Q: A lysine in a loop, just ahead of a pair of prolines, marks this site on a Bastillevirus tRNA (cytosine34-2'-O)-methyltransferase. The binder is an antibody Fv.

The target sequence: MAGRDEIKNLTWQEAKEYMRRGKIVRHDSWSGYQNLWIMTGSEIAKQFSWGFGEMVGEPYIQDTYVYQDKKNRIHFGKKPPKSLRKDNDWIVCGTWTDKR

The starting binder: VH: QVQLVQSGPEVKKPGASVKVSCKASGYISIKSAISWVRQAPGQGLEWLGWIRPINGETNYAQKFQGRVTMTTDTSTSTASMELRSLRSDDTAVYYCARNVPEYDFFDDEGDLGRLDPWGQGTLVTVSS VL: DIQMTQSPVSLSASVGDRVTITCRASQSVDDDLNWYQQKPGRAPKLLIYYASNLQTGGPSRFSGRGSETEFSLTISSLQPEDFATYYCQQSWDPPYTFGQGTKLEIK

Predicted starting complex, target first:
Amino acid sequence: MAGRDEIKNLTWQEAKEYMRRGKIVRHDSWSGYQNLWIMTGSEIAKQFSWGFGEMVGEPYIQDTYVYQDKKNRIHFGKKPPKSLRKDNDWIVCGTWTDKR
Amino acid sequence: QVQLVQSGPEVKKPGASVKVSCKASGYISIKSAISWVRQAPGQGLEWLGWIRPINGETNYAQKFQGRVTMTTDTSTSTASMELRSLRSDDTAVYYCARNVPEYDFFDDEGDLGRLDPWGQGTLVTVSS
Amino acid sequence: DIQMTQSPVSLSASVGDRVTITCRASQSVDDDLNWYQQKPGRAPKLLIYYASNLQTGGPSRFSGRGSETEFSLTISSLQPEDFATYYCQQSWDPPYTFGQGTKLEIK
């Protein structure tokens, strides 16, 4: 958005709140193309197309962290290092939304 | 899987020292630590500190700094905790427990997390 | 030091009841919150880690919720073996402090 200051200097708690609202964050210390967001359980279930006819229903999947590293590999379910979670150097860098 | 077996009960007088040992059987990850936690009769749990067996690194709760020493002996897979200058309010069951390492998405961060498993506990009684 | 406060200190309940125990941290501990179950004369046993992850082999009737400063442990349908004392513990910053405990008794 033209004229708006970058959403930066976030604590980890604030960064998580933005991610829960569909934003993508990065840490200021990351020099490469690296992104972190939260993916809802319902969106994860859609990505795996779980719908066996004999299943008792869609499996429950918890919301999870999704990290994209410098080599464009996707890591699920792992947290940032605690050192990064204890500072205030998080930045909103994009939007990821569950569009159904 | 991993078991932690502690030394037997101790009875001490005020001013003395006590050393409790904790022997591990089974595999313990190189980045794990051994924590010590105590429980006075009828009371809750109190964390004393941890030691990392790989390098002897320790972290003591401030309340016990200066009175506690934690060591490991890798040849016997044994961690020990020594508490000095005992007082009657040091009467408690002392537990060892493994601090499970937390791995981040870089897979090389050695943060410590939950305590699992626990030793059976060692009663230390301090009475005049 | 981060203080952990549990509520209630004790409660009585019947087999089959749904029970919720709360834990509040004096400052944010992210989701680095563990729950332990302790029966009389025994060592504590890990039940929940990272606020919501059930330890392998734990009964599915136990669940944990929360983040930052407010957490809860819920038992959906009490069984006779669930009467024990429950402790929360933060593993965010040393010293890794525990709540004072919640004693769950048979009504």

What surrounds that lysine?

A: It is K79, in a loop running from K78 to P81. Nearby are W30, L36 and Y67, while helices supply the positively charged K16, K82, R85 and K86. Binder residues are marked VH or VL, unmarked ones belong to the target, and numbering is sequential along each chain. All structures and outcomes here are computed, with no experimental confirmation. Each candidate is compared with the reference, the best design so far.

Q: Take VH F105P with VH R114W, both in CDR-H3. VH F105 lies against W30, Y67 and the K78 to P81 loop, with a backbone hydrogen bond to K79. VH R114 has no lasting contact.

A: This candidate ranks lower, and no binding pose is reliably predicted. Proline lacks both an aromatic ring and a backbone NH, which may matter, though the swaps cannot be separated.

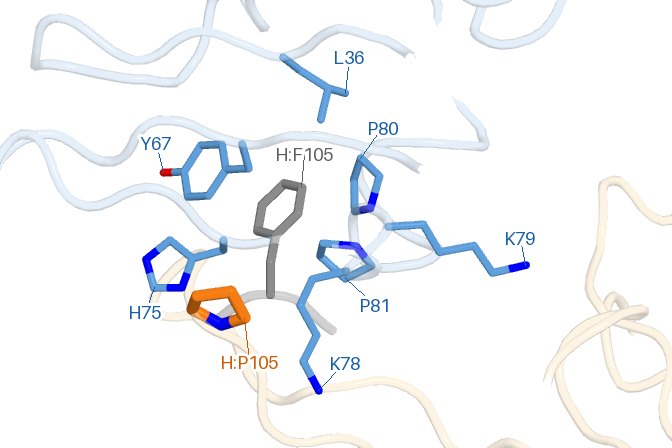
VH F105P near Y67 and K78 to P81, with the old side chain gray, the new one orange and target residues blue. These views use one predicted model apiece and draw its polar contacts as dashes; the text follows the consensus of the predictions, so the two can differ.

Q: What about VH F106V with VL S28N? VH F106 rests on Y67 and P81, and VL S28 grazes Q13.

A: The pair is predicted to be harmful. VL N28 still grazes Q13, but VH V106 has no steady partner. VL D30 gains K79, while the VH F105 backbone bond and the VH D107 salt bridge to K78 disappear. Valine may be too short to brace the loop.

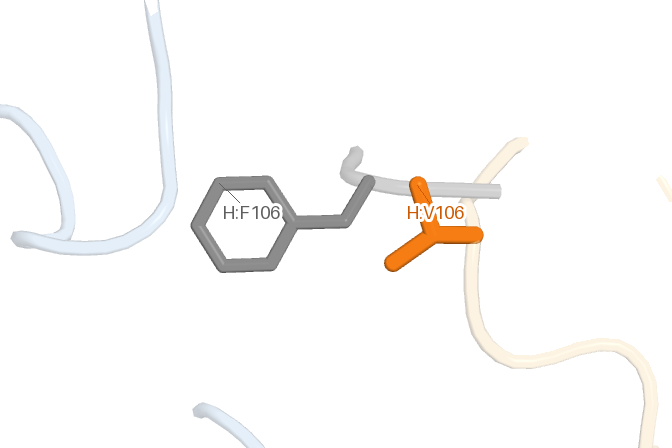
VH F106V, with the old binder overlaid on the new pose and no target residue near enough to draw.

Q: VL S52 in CDR-L2 only brushes Q62. How does VL S52R fare?

A: It is predicted to be harmless, with no gain, so the reference stays. Arginine leans on Q62 and VH F105 reaches L36, but these additions seem to count for little.

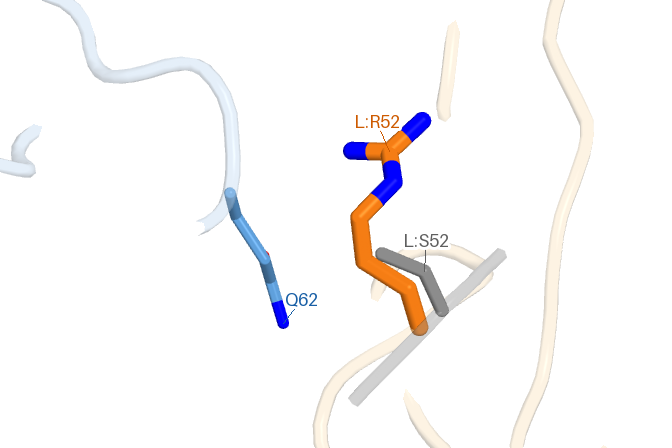
VL S52R beside Q62.

Q: Now VH E109W with VL D30S. VH E109 touches P81, while VL D30 hydrogen-bonds to W12 and forms salt bridges with K16 and R85.

A: That ranks lower, and the pose becomes too uncertain to read contacts from. Removing two acids opposite a basic surface is a plausible cause, as is tryptophan's bulk.

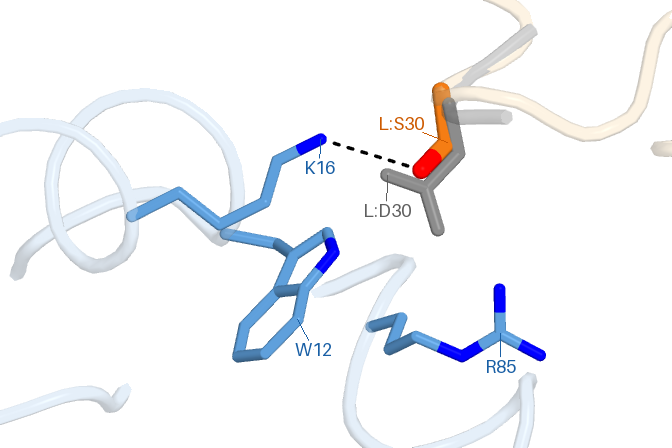
VL D30S with W12, K16 and R85.

Q: And VH D104Y with VH L112K? VH D104 sits against P81, and VH L112 just reaches K82.

A: The prediction is that they do harm. No dependable pose emerges. Tyrosine might crowd the loop, or the new lysine might repel K82.

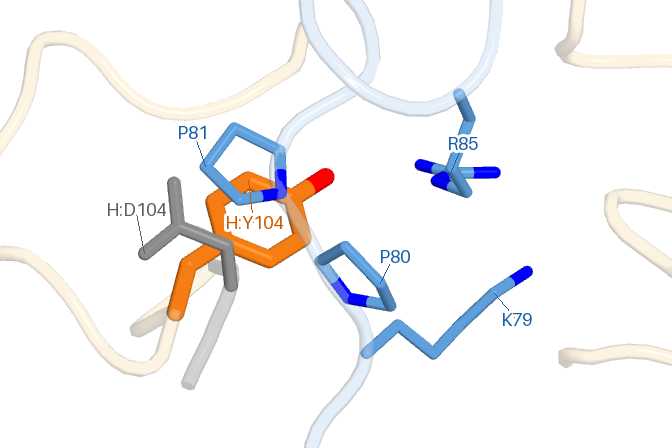
VH D104Y near K79, P80, P81 and R85.

Q: Suppose VH F105P comes with VH F106Y, changing both rings that meet Y67 and P81.

A: The candidate ranks lower, without a trustworthy placement on the target. The proline is shared with an earlier unplaced candidate, which makes it the likelier culprit.

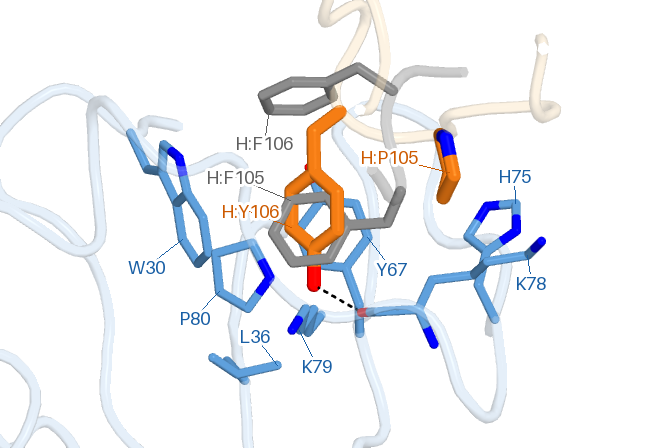
VH F105P and VH F106Y near W30, Y67, K78 and K79.

Q: What if VH F106Y is paired with VL Y50F? VH F106 contacts Y67 and P81, and VL Y50 lies along K79.

A: It ranks about level, and neither swap is kept. VH Y106 retains the packing and adds a hydrogen bond to W30, VL F50 still meets K79, and VH F105 picks up L36. Both rings survive, which probably explains the tolerance.

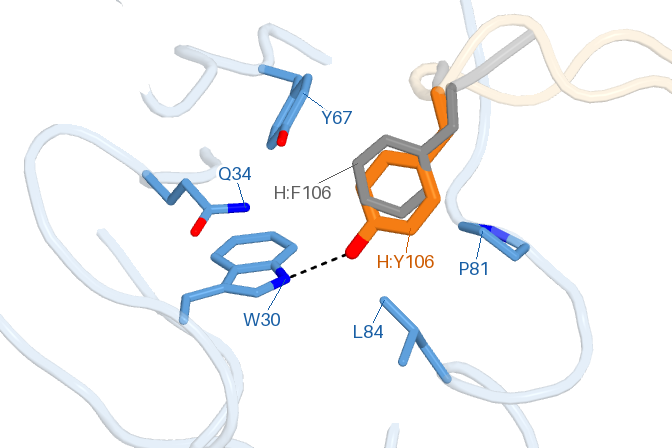
VH F106Y among W30, Y67, P81 and L84.

Q: How about VH D104N alone, where the aspartate rests against P81?

A: It ranks higher and becomes the reference. Asparagine stays on P81, while VH F105 gains L36, VH F106 gains L84, and the VH L112 backbone hydrogen-bonds to K82. VL D32 loses its salt bridge to K82. A neutral side chain of similar size may let this acid-rich loop settle more closely.

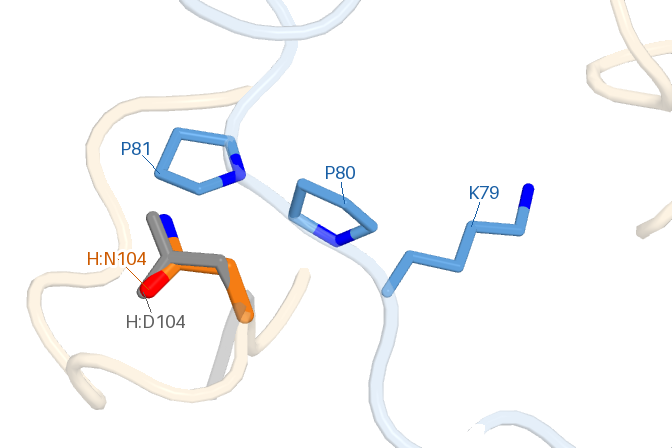
VH D104N beside K79, P80 and P81.

Q: On that background, what do VH F105P and VH F106Y do? VH F105 now spans W30, L36, Y67 and K78 to P81, and VH F106 touches W30, Y67, P81 and L84.

A: They are predicted to be harmful. The pose shifts, leaving proline against Y67, H75 and K78 without the backbone bond to K79. VH Y106 takes over much of the vacated surface and hydrogen-bonds to the K78 backbone, but VH D107 loses its salt bridge. One ring apparently cannot do the work of two.

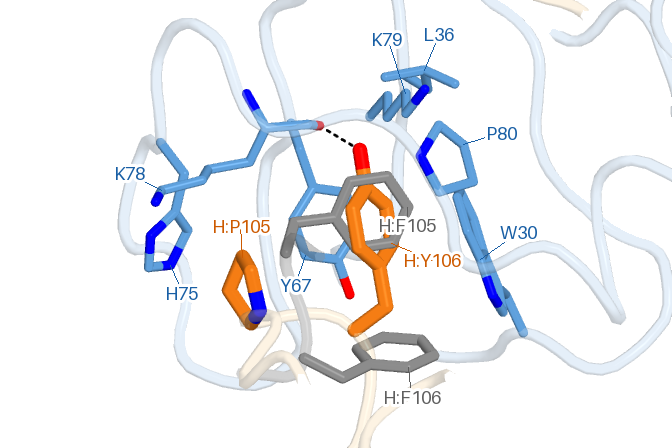
VH F106Y and VH F105P with W30, Y67, H75 and K78 to P80.

Q: Neither VH Y103 nor VH R114 touches the target steadily. What happens with VH Y103E and VH R114Y?

A: The pair ranks higher, and both swaps carry forward. VH E103 only skims K78 and K79, and VH Y114 stays clear, so contacts explain little. Adding an acid and removing a base may suit the positive site, but neither swap can be credited alone.

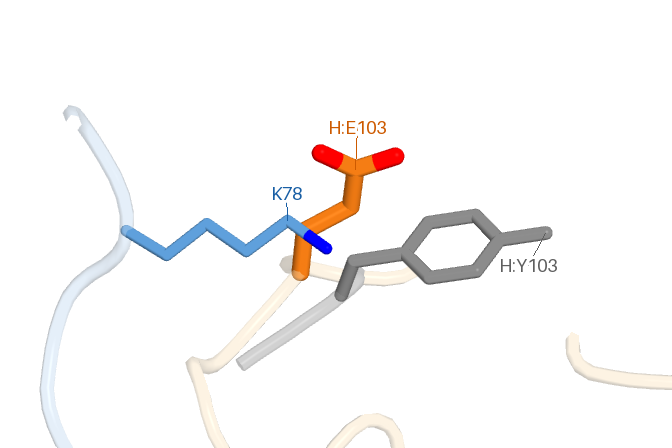
VH Y103E near K78.

Q: Consider VL D30G with VL D31N in CDR-L1. VL D30 engages W12, K16 and R85, and VL D31 forms a salt bridge with K79.

A: Together they are predicted to be harmful. Glycine holds none of those partners, and asparagine offers K79 a hydrogen bond instead. VL D32 regains K82, which seems too little to offset the lost charges.

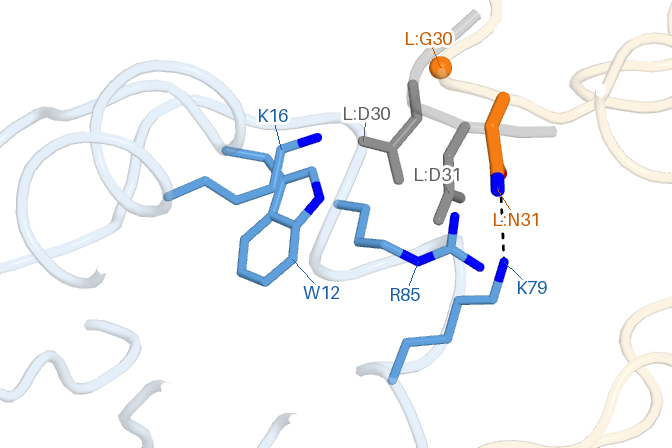
VL D30G and VL D31N facing W12, K16, K79 and R85.

Q: And VL D31Y with VL D93T? Those aspartates pair with K79 and K86, respectively.

A: This one ranks lower. Tyrosine lies against Q62, and threonine hydrogen-bonds to K86. VH E102 trades K79 for K82 and VL D32 gains K82, while VH D107 loses K78 and VL W92 loses its backbone bond to K82. Neutral contacts look like poor replacements for charge pairs here.

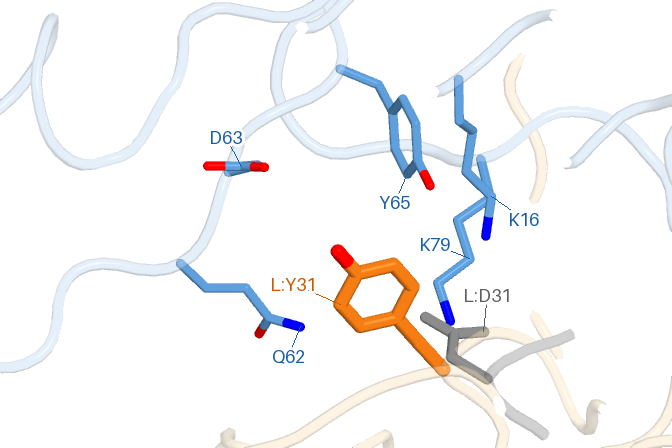
VL D31Y near K16, Q62 and K79.

Q: VH D107 makes a salt bridge with K78. What does VH D107T do by itself?

A: The swap is predicted to be harmful. Threonine finds no regular partner, and VH F105 slips off L36, although VH E109 touches P81. The aspartate probably helps hold CDR-H3 in position.

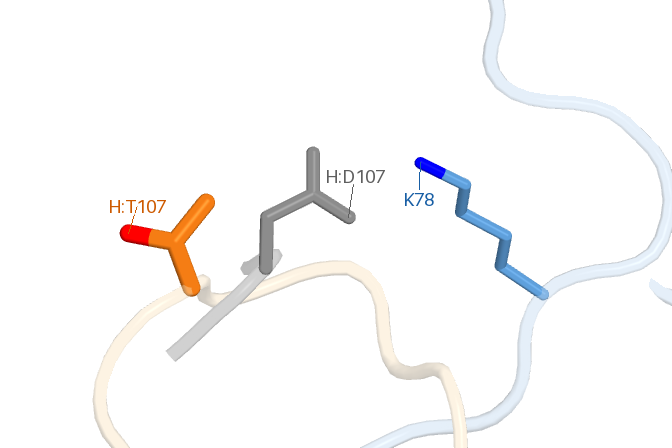
VH D107T beside K78.

Q: Next is VH F105Y with VL D32W. VH F105 covers the patch from W30 and L36 to the K79 loop, and VL D32 pairs with K79 and R85.

A: It ranks far lower. VH Y105 keeps only K78, and VL W32 packs against K82 and R85 without salt bridges. VH D107 moves from K78 to P81. The hydroxyl may not fit, or tryptophan may displace the loop; the pair leaves that open.

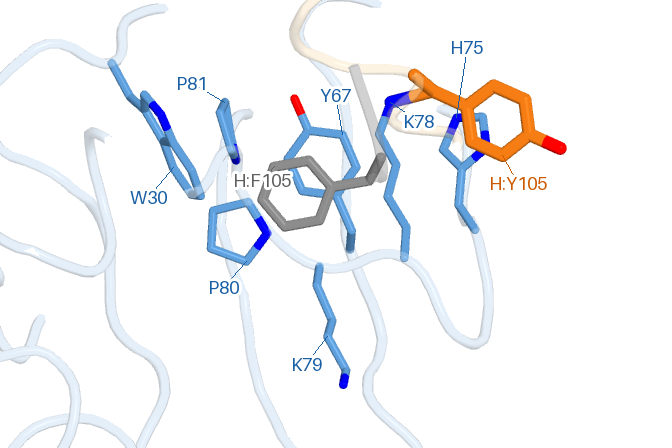
VH F105Y with W30, Y67, H75 and K78 to P81.

Q: What about VH F106Y with VL D32E? VH F106 meets W30, Y67, P81 and L84, while VL D32 bridges to K79 and R85.

A: The combination is predicted to be helpful and becomes the reference. Tyrosine hydrogen-bonds to W30 and keeps P81 and L84, though not Y67. Glutamate preserves both salt bridges and also lies against K82, while VL W92 gives up its backbone bond there. The hydroxyl, the longer acid or both could account for the gain.

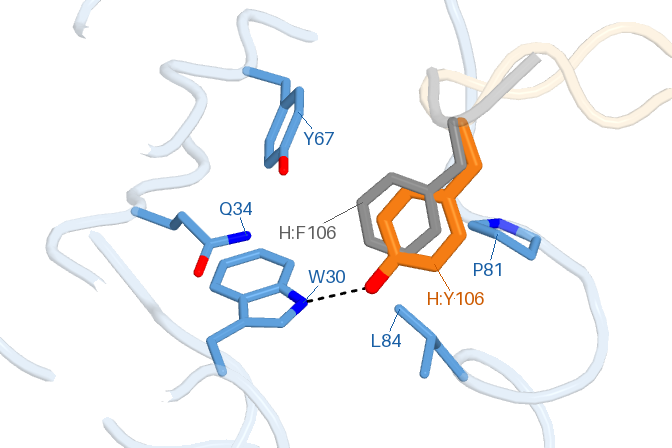
VH F106Y alongside W30, Y67, P81 and L84.

Q: From there, take VH F105P with VL E32D. VH F105 still has its broad packing and backbone bond, and VL E32 contacts K79, K82 and R85.

A: The result ranks much lower. Aspartate keeps the salt bridges but loses K82, and proline meets only Y67, H75 and K78. VH Y106 moves toward Y67 and the K78 backbone, losing L84 and its hydrogen bond to W30, and VH N104 leaves P81. Since aspartate served in earlier references, proline is the stronger suspect.

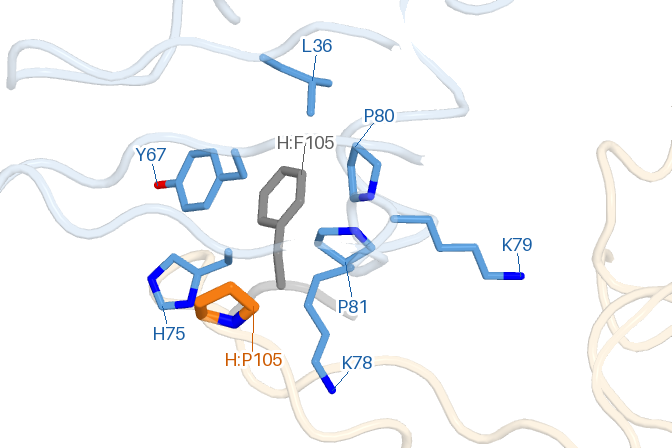
VH F105P near Y67, H75 and K78 to P81.

Q: And VH F105P with VH D107T, replacing the ring against the K79 loop and the acid paired with K78?

A: They are predicted to be very harmful. Proline again sits by Y67, H75 and K78, and threonine hardly reaches P81. VH Y106 rearranges in the same way, and VH E102 loses R85. Two supports for CDR-H3 seem to go at once.

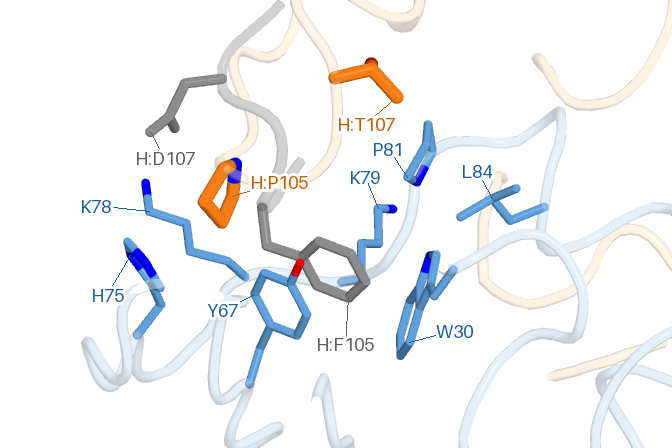
VH F105P and VH D107T near Y67, H75, K78 and P81.

Q: What about VH D107T with VH D108S? VH D107 pairs with K78, while VH D108 has no consistent contact.

A: That ranks lower. Neither new side chain holds the target. VH E103 takes up a salt bridge with K78 and VH E109 touches P81, so the position of the acid, or the loop's overall charge, may matter beyond simply pairing K78.

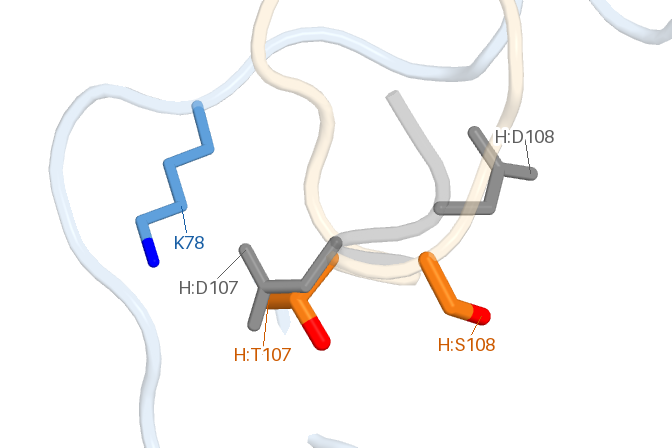
VH D107T and VH D108S near K78.

Q: Which design ranks highest overall?

A: The one carrying VH Y103E, VH D104N, VH F106Y, VH R114Y and VL D32E. It ranks far higher than the start, and its interface is confidently predicted.

Its sequence: VH: QVQLVQSGPEVKKPGASVKVSCKASGYISIKSAISWVRQAPGQGLEWLGWIRPINGETNYAQKFQGRVTMTTDTSTSTASMELRSLRSDDTAVYYCARNVPEENFYDDEGDLGYLDPWGQGTLVTVSS VL: DIQMTQSPVSLSASVGDRVTITCRASQSVDDELNWYQQKPGRAPKLLIYYASNLQTGGPSRFSGRGSETEFSLTISSLQPEDFATYYCQQSWDPPYTFGQGTKLEIK

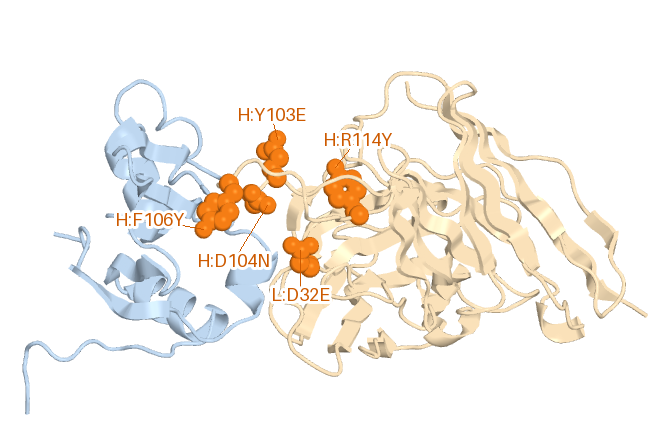
The final complex, with the target pale blue, the binder pale orange and side chains that differ from the start as orange spheres.

Q: What does this target want from a binder?

A: The predictions favor an aromatic center surrounded by acids. VH F105 packs against W30, L36, Y67 and K78 to P81, with a backbone bond to K79. Beside it, VH 106 suits a ring, with tyrosine able to hydrogen-bond to W30, and VH 104 does better as asparagine than aspartate.

Around them, VH D107 pairs with K78; VH E102, VL D31 and VL E32 with K79 and R85; VL D30 with K16 and R85; VL E68 with K16; and VL D93 with K86. VH D111 and VL W92 pack against K82.

The predictions argue against proline at VH 105, a small side chain at VH 106, and neutral or bulky replacements for the acids in salt bridges. Of those warnings, only VH D107T rests on a single swap; the others are inferred from pairs.